# Design review: a nanobody against a Piscirickettsia salmonis virulence protein

The binder covered a surface of the target, a virulence protein from Piscirickettsia salmonis, formed by helices and adjoining loops bearing both charged and nonpolar side chains. All structures and binding effects described here were computed, not measured.

Target sequence: MDIKRIDHIVLTVKDIDVTLDFYTGVLGMEAATITRKNSVRDMQVLKFGNQRMNLHEYGNERQPNAAQALPGSQDLCFVVDVSIDNVIARLEKLNIKIEFGPVIIPGAVGQMESVFIRDPRCEPWSAKHGVSRPR

Starting nanobody (VHH): DVQLVESGGGVVQPGGSLRLSCVASGYISGIAAMGWYRQAPGKEREKVAHIWTDGTIFYADSAKGRFTISRDESKNTVYLQMNSLRPEDTAAYYCRAVNFQASRSYWGQGTLVTVSS

Backbone model:
Amino acid sequence: MDIKRIDHIVLTVKDIDVTLDFYTGVLGMEAATITRKNSVRDMQVLKFGNQRMNLHEYGNERQPNAAQALPGSQDLCFVVDVSIDNVIARLEKLNIKIEFGPVIIPGAVGQMESVFIRDPRCEPWSAKHGVSRPR
Amino acid sequence: DVQLVESGGGVVQPGGSLRLSCVASGYISGIAAMGWYRQAPGKEREKVAHIWTDGTIFYADSAKGRFTISRDESKNTVYLQMNSLRPEDTAAYYCRAVNFQASRSYWGQGTLVTVSS
Repeated sequence: MDIKRIDHIVLTVKDIDVTLDFYTGVLGMEAATITRKNSVRDMQVLKFGNQRMNLHEYGNERQPNAAQALPGSQDLCFVVDVSIDNVIARLEKLNIKIEFGPVIIPGAVGQMESVFIRDPRCEPWSAKHGVSRPR
Repeated sequence: DVQLVESGGGVVQPGGSLRLSCVASGYISGIAAMGWYRQAPGKEREKVAHIWTDGTIFYADSAKGRFTISRDESKNTVYLQMNSLRPEDTAAYYCRAVNFQASRSYWGQGTLVTVSS
């Protein structure tokens, strides 16, 4: 058995609409809805490349889910195809605080230039994400 | 907190136009985007258009080519110019503002748009 890739992950979030606006407007992901045959609710998703993130609303999570599905429990690194200077400029224009960086860190394929931001959070939790460009 | 007040709704014939206004007041310094949602009777609320603080604009497919969102920063006001109105545009229209740092959306009370002959 050879695992090829992560197909998707699940994020538990406080507010789906705020989360959709963040990932689509700030990070350029595509929002979509997935209808499932045996489900009363459509699932909100964020698509990018050949992957996606599925959204669960905190307190109304679809089962089965993580044993402790808490908002802000993820730390993800997204790879982008623009310079980190362009990423910084966009984040500043959108009033998004850069928590850390730019810095050089090792990624899965090689060295990356990265900045770190937080997505919308349920207090006291927020997810910290890296936004990284390969060097 | 942030207060949003919509105006400009009304009754108009098919093919007509309306301009909605949304004035924001209060603690507005952290707002990253403002925009419009609508809700027809018996339907879910849906996004219509958003404008971001960097000037980036999103339109839903139902709004493209007919609606224009704009912002007057000096008045903290966002406008929705709605042209070529159709009966299916009949809904309550709500202004929304979002602050990512506070993880909050703020909503107006809505303004009714009715498109009928």

Residues are numbered sequentially along each chain, not by an antibody scheme. At the start, the binder's CDR2 lay against target residues Asp21, Gly25, Arg90, Lys93 and Leu94, while CDR3 reached from Asp17 to Pro120. Every mutation was made in the binder, and each design was compared with its parent, the best design up to that point.

## 1. Trp52→Tyr

Trp52, in CDR2, rested against the target's Asp21, Gly25 and Leu94. The predicted outcome of Trp52→Tyr for engagement of the target was a large improvement, and this design became the parent.

Tyrosine kept that packing and added a hydrogen bond to the Asp21 backbone. The binder's His50 also met Asp21, and its Thr56 hydrogen-bonded to target Arg90. The gain probably came from a ring that still covered the surface but now had a hydroxyl within reach of the backbone.

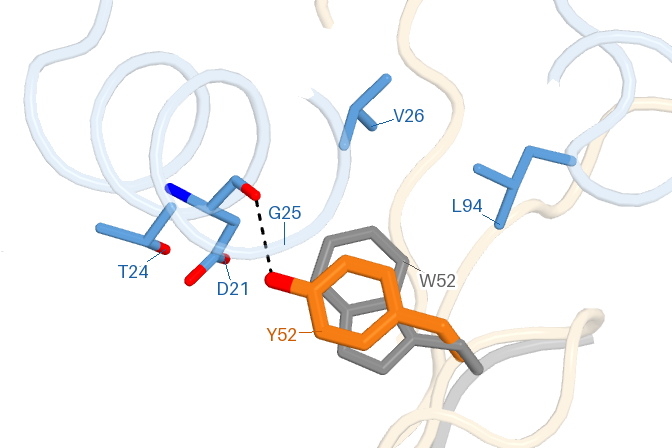
Trp52→Tyr beside target Asp21, Gly25 and Leu94, with the old side chain gray, the new one orange and target residues blue. In every panel, a dashed line is a polar contact in that particular model; the discussion ignores those that don't recur across predictions.

## 2. Tyr52→Thr

Tyr52 supplied that backbone hydrogen bond and covered target Asp21, Gly25 and Leu94. Put simply, Tyr52→Thr was predicted to make the binder stick far less tightly.

No reliable binding arrangement emerged. Threonine also has a hydroxyl, but is probably too short to deliver it or replace the ring's packing.

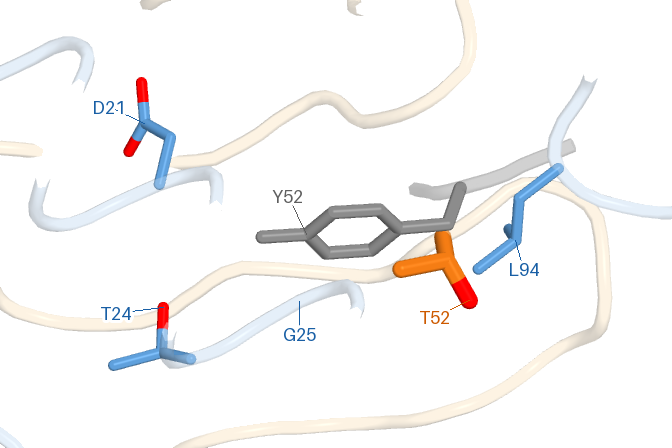
Tyr52→Thr with target Asp21, Thr24, Gly25 and Leu94.

## 3. Phe100→Gly

Phe100, in CDR3, nestled among the target's Val18, Asp21, Phe22, Val26 and Ile96. The Phe100→Gly mutation severely compromised predicted affinity.

The binder could not be placed with confidence. Removing the side chain presumably emptied a largely hydrophobic pocket and may have loosened the loop.

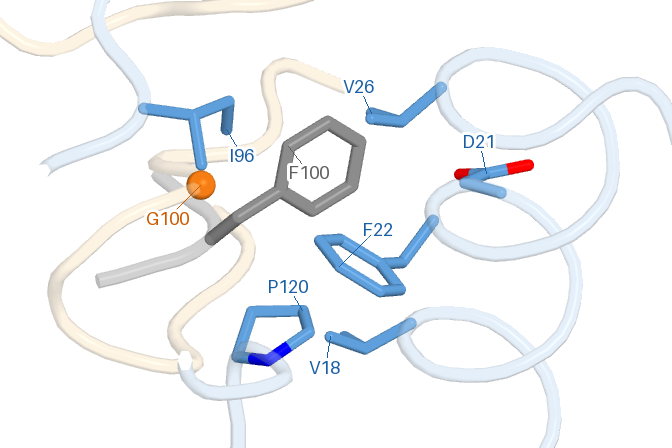
Phe100→Gly with target Val18, Asp21, Phe22, Val26, Ile96 and Pro120.

## 4. Tyr52→Arg

The parent's Tyr52 lay over target Gly25 and Leu94 and bonded to the Asp21 backbone. Tyr52→Arg yielded a much looser binder in the prediction.

The modelled complex was too uncertain to interpret. Although arginine is long and could in principle pair with Asp21, a flexible, charged chain seems a poor substitute for a ring here.

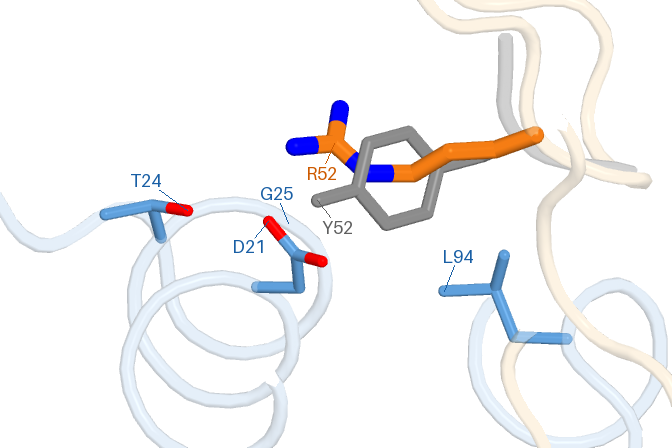
Tyr52→Arg with target Asp21, Thr24, Gly25 and Leu94.

## 5. Ser105→Lys

Ser105, in CDR3, only grazed the target's Asp15 and Val18. The Ser105→Lys variant was predicted to perform better than the parent, and replaced it.

Lysine formed salt bridges with target Asp15 and Asp17, and the binder's Arg96 also paired with Asp17. A long, positive side chain plausibly suited this acidic patch. That apparently outweighed the lost binder contacts, from Thr56 to target Arg90, Val98 to Val18, and Phe100 to Ile96.

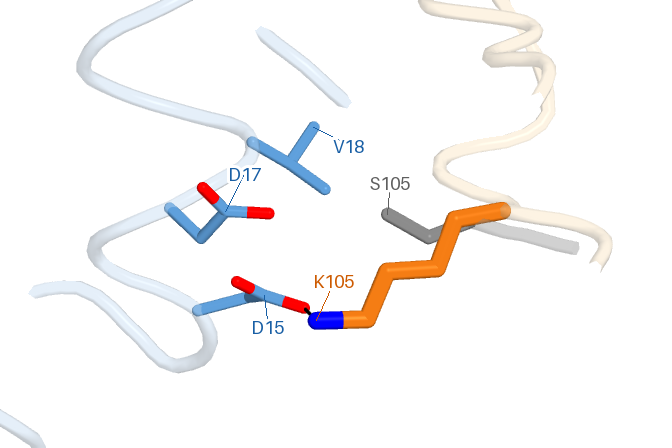
Ser105→Lys with target Asp15, Asp17 and Val18.

## 6. Ala102→Leu

Ala102, in CDR3, made only glancing contact with target Cys122. Ala102→Leu brought essentially no change in predicted engagement, and was not kept.

Leucine found no lasting partner, suggesting that the extra hydrophobic bulk had nothing to bury itself against.

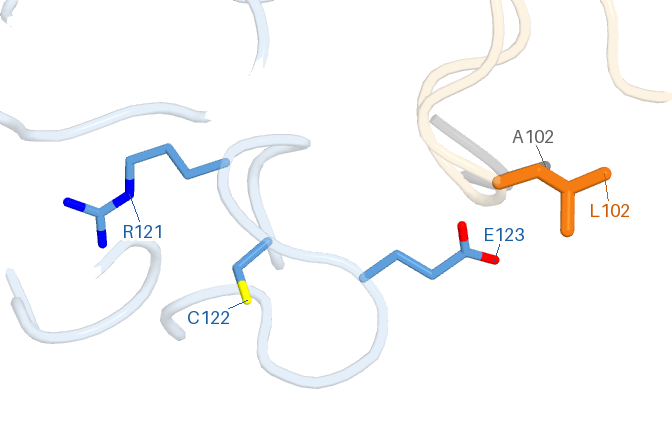
Ala102→Leu with target Arg121, Cys122 and Glu123.

## 7. Ala33→Val and Gln101→Asn

Ala33, in CDR1, had no persistent target contact, while Gln101, in CDR3, leaned on target Lys97 and hydrogen-bonded to its backbone. Together, Ala33→Val and Gln101→Asn were predicted to make the binder stick more tightly, and both were carried forward.

Val33 likewise stayed clear of the target. Asn101 bonded to the backbones of target Asn95 and Lys97 and lay against Ile96 and Lys97. The binder's Phe100 gained contact with target Ile96 and Pro120, and framework Lys47 paired with Asp17 as Lys105 lost that bridge. The shorter amide may have fitted the target loop better, but neither mutation was tested alone.

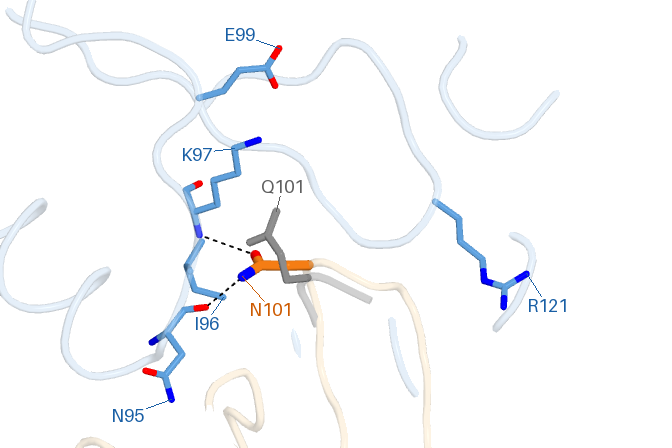
Gln101→Asn with target Asn95, Ile96, Lys97, Glu99 and Arg121.

## 8. Tyr52→Arg and Phe58→His

Tyr52 still bonded to the target's Asp21 backbone and covered Gly25 and Leu94; Phe58, also in CDR2, touched target Thr24. Combining Tyr52→Arg with Phe58→His sharply compromised predicted affinity.

Arg52 retained the packing without the hydrogen bond, His58 lost hold of the target, and the binder's Lys47 lost its bridge to Asp17. Given design 4, arginine could account for the loss, leaving histidine's share unknown.

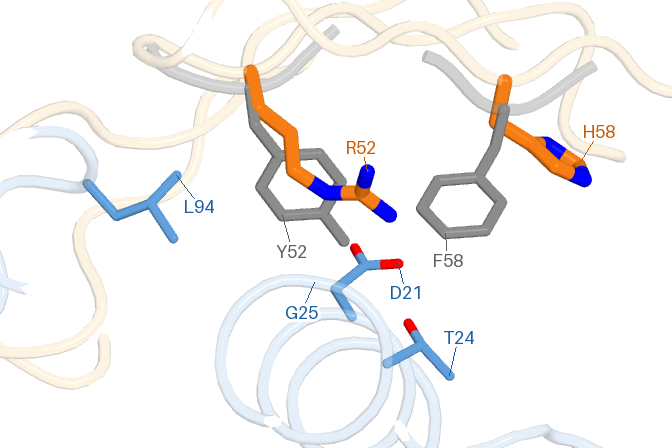
Tyr52→Arg and Phe58→His with target Asp21, Thr24, Gly25 and Leu94.

## 9. Ser103→Gly

Ser103, in CDR3, sat against target Pro120. Ser103→Gly yielded a binder predicted to be about equivalent to the parent, which stayed in place.

Glycine merely brushed target Pro120 and Arg121, so the serine contact probably contributed little.

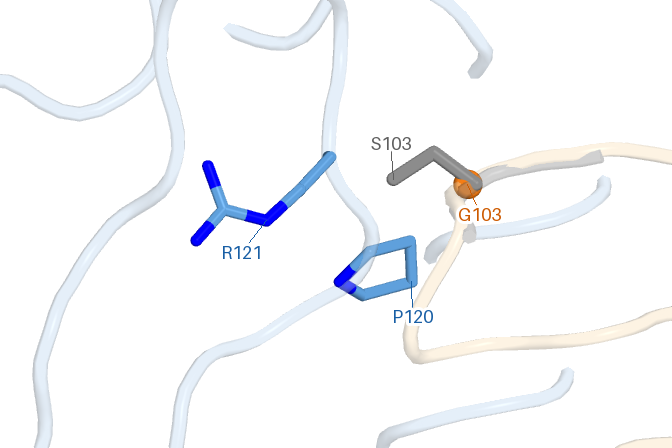
Ser103→Gly with target Pro120 and Arg121.

## 10. Arg96→Trp

Arg96, in CDR3, formed salt bridges with target Asp17 and Asp21. The Arg96→Trp variant performed on par with the parent in the prediction and was not adopted.

Tryptophan rested on Asp21 instead, while the binder's Lys47 lost its bridge to Asp17 and Ser103 left Pro120. These contacts did not explain the neutral result, although exposed salt bridges often contribute little net energy.

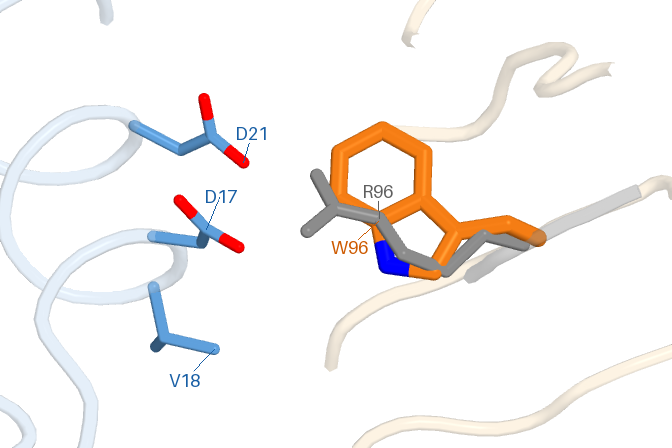
Arg96→Trp with target Asp17, Val18 and Asp21.

## 11. Ala32→Val

Ala32, in CDR1, just skimmed target Leu94. The computed outcome of Ala32→Val was a loss of engagement.

Valine packed against Leu94, and the binder's Phe58 and Val98 gained contact with target Gly25 and Val18, respectively. However, binder Ile31 lost its backbone hydrogen bond to Asn95, and Asn101 lost its packing against Ile96 and Lys97. The added bulk may have shifted the binder away from that target loop.

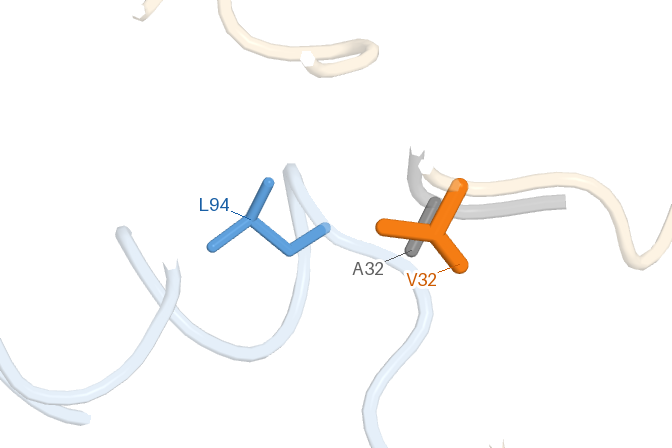
Ala32→Val with target Leu94.

## 12. Asn101→His

Asn101 bonded to the target backbone at Asn95 and Lys97 and lay against Ile96 and Lys97. Asn101→His was expected to make the binder stick less tightly.

Histidine only grazed target Lys97 and Arg121. Its ring apparently could not reproduce the backbone bonding available to both amides, glutamine and asparagine.

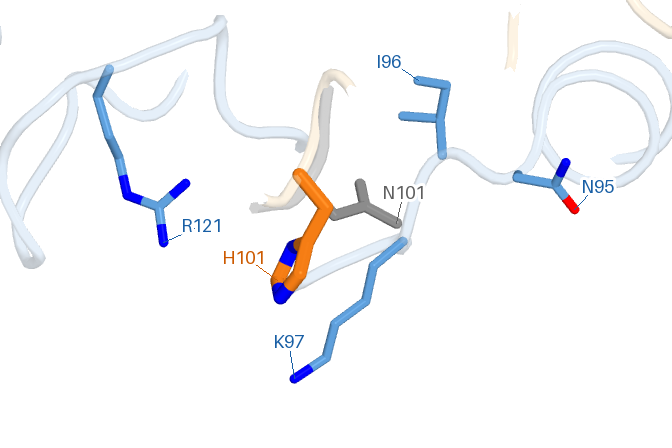
Asn101→His with target Asn95, Ile96, Lys97 and Arg121.

## 13. Phe100→Thr

Phe100 now contacted target Val18, Asp21, Phe22, Val26, Ile96 and Pro120. The Phe100→Thr mutation greatly reduced predicted affinity.

As with glycine, no trustworthy complex resulted. A small, partly polar side chain probably could not fill the pocket.

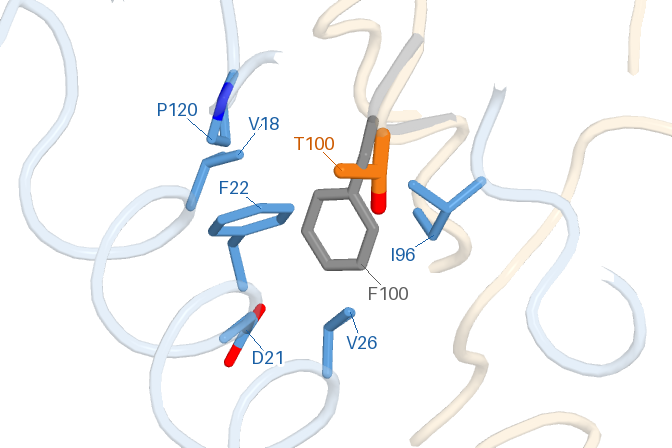
Phe100→Thr with target Val18, Asp21, Phe22, Val26, Ile96 and Pro120.

## 14. Thr56→Trp and Phe100→Tyr

Thr56, in CDR2, was in marginal contact with target Arg90, and Phe100 occupied the same pocket. Thr56→Trp with Phe100→Tyr yielded a far looser binder in the prediction.

Trp56 reached target Gly25. Tyr100 kept the pocket contacts except Asp21 and hydrogen-bonded to the Phe22 backbone, while binder Ser103 left Pro120. Burying a hydroxyl may have been costly, or tryptophan may have crowded CDR2; the paired mutations left this unresolved.

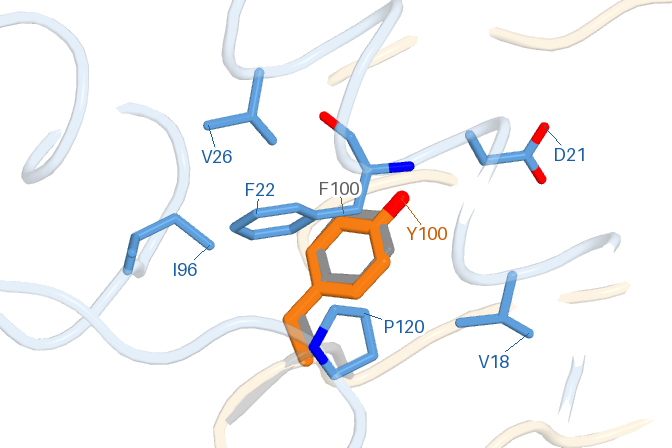
Phe100→Tyr with target Val18, Asp21, Phe22, Val26, Ile96 and Pro120.

## 15. Ser29→Pro

Ser29, in CDR1, hydrogen-bonded through its backbone to target Asn95. The Ser29→Pro variant was predicted to perform about as well as the parent, and was set aside.

Proline preserved the bond, which presumably needed only the backbone carbonyl.

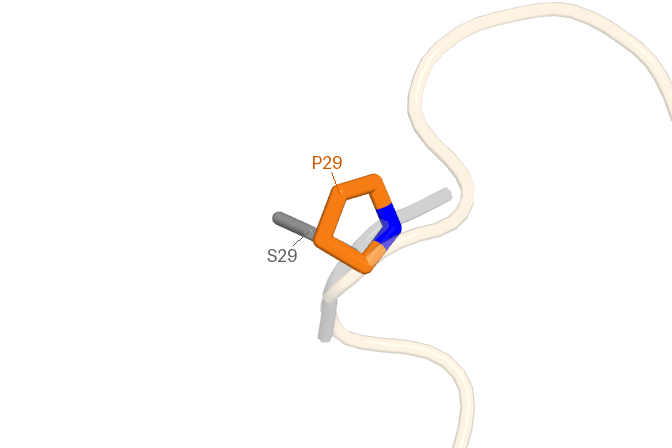
Ser29→Pro, with no target residue near enough to be drawn.

## 16. Ile31→Phe

Ile31, in CDR1, also bonded through its backbone to target Asn95. The modelled outcome of Ile31→Phe was weaker engagement.

Phe31 made no sustained target contact, binder Ser29 also lost its bond to Asn95, and Lys47 lost its bridge to Asp17. The larger side chain may have reshaped CDR1, displacing its backbone.

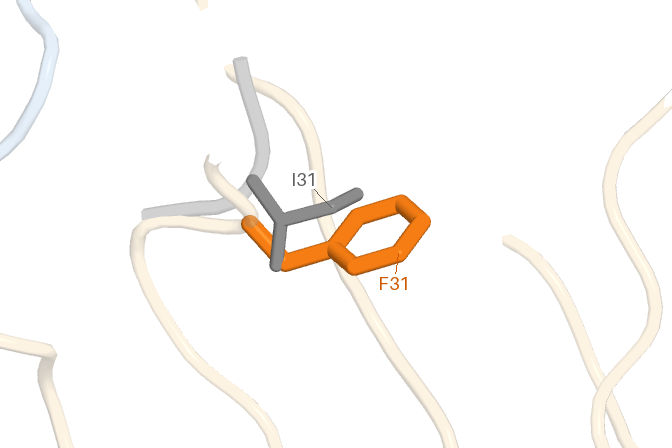
Ile31→Phe, with no target residue near enough to be drawn.

## The best design

Design 7 was the best overall, carrying Ala33→Val, Trp52→Tyr, Gln101→Asn and Ser105→Lys. Its interface was modelled with confidence, and its predicted binding far exceeded that of the start.

Final sequence: DVQLVESGGGVVQPGGSLRLSCVASGYISGIAVMGWYRQAPGKEREKVAHIYTDGTIFYADSAKGRFTISRDESKNTVYLQMNSLRPEDTAAYYCRAVNFNASRKYWGQGTLVTVSS

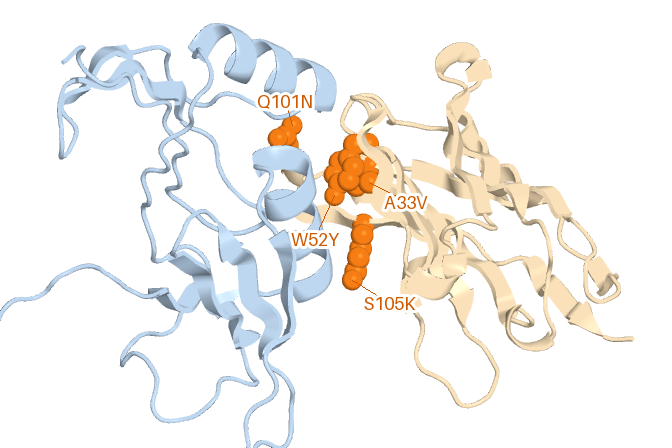
The whole final complex, with the target pale blue, the binder pale orange and side chains that differ from the start as orange spheres.

## What this target wants from a binder

The predictions favored two aromatic anchors: phenylalanine at binder position 100, in the pocket around target Val18, Phe22, Val26 and Ile96, and tyrosine at 52, covering Gly25 and Leu94 while bonding to the Asp21 backbone. Around these, they favored lysine at 105 facing target Asp15 and asparagine at 101 against the Asn95–Lys97 backbone, though its gain came together with Val33. Binder positions 29, 96, 102 and 103 tolerated the substitutions tried.

The predictions argued against small residues at either anchor, arginine at 52, histidine at 101, and the combination of Trp56 with Tyr100. They also disfavored extra bulk at 31 and 32, where a better course appeared to be preserving the CDR1 backbone's hydrogen bonds to target Asn95.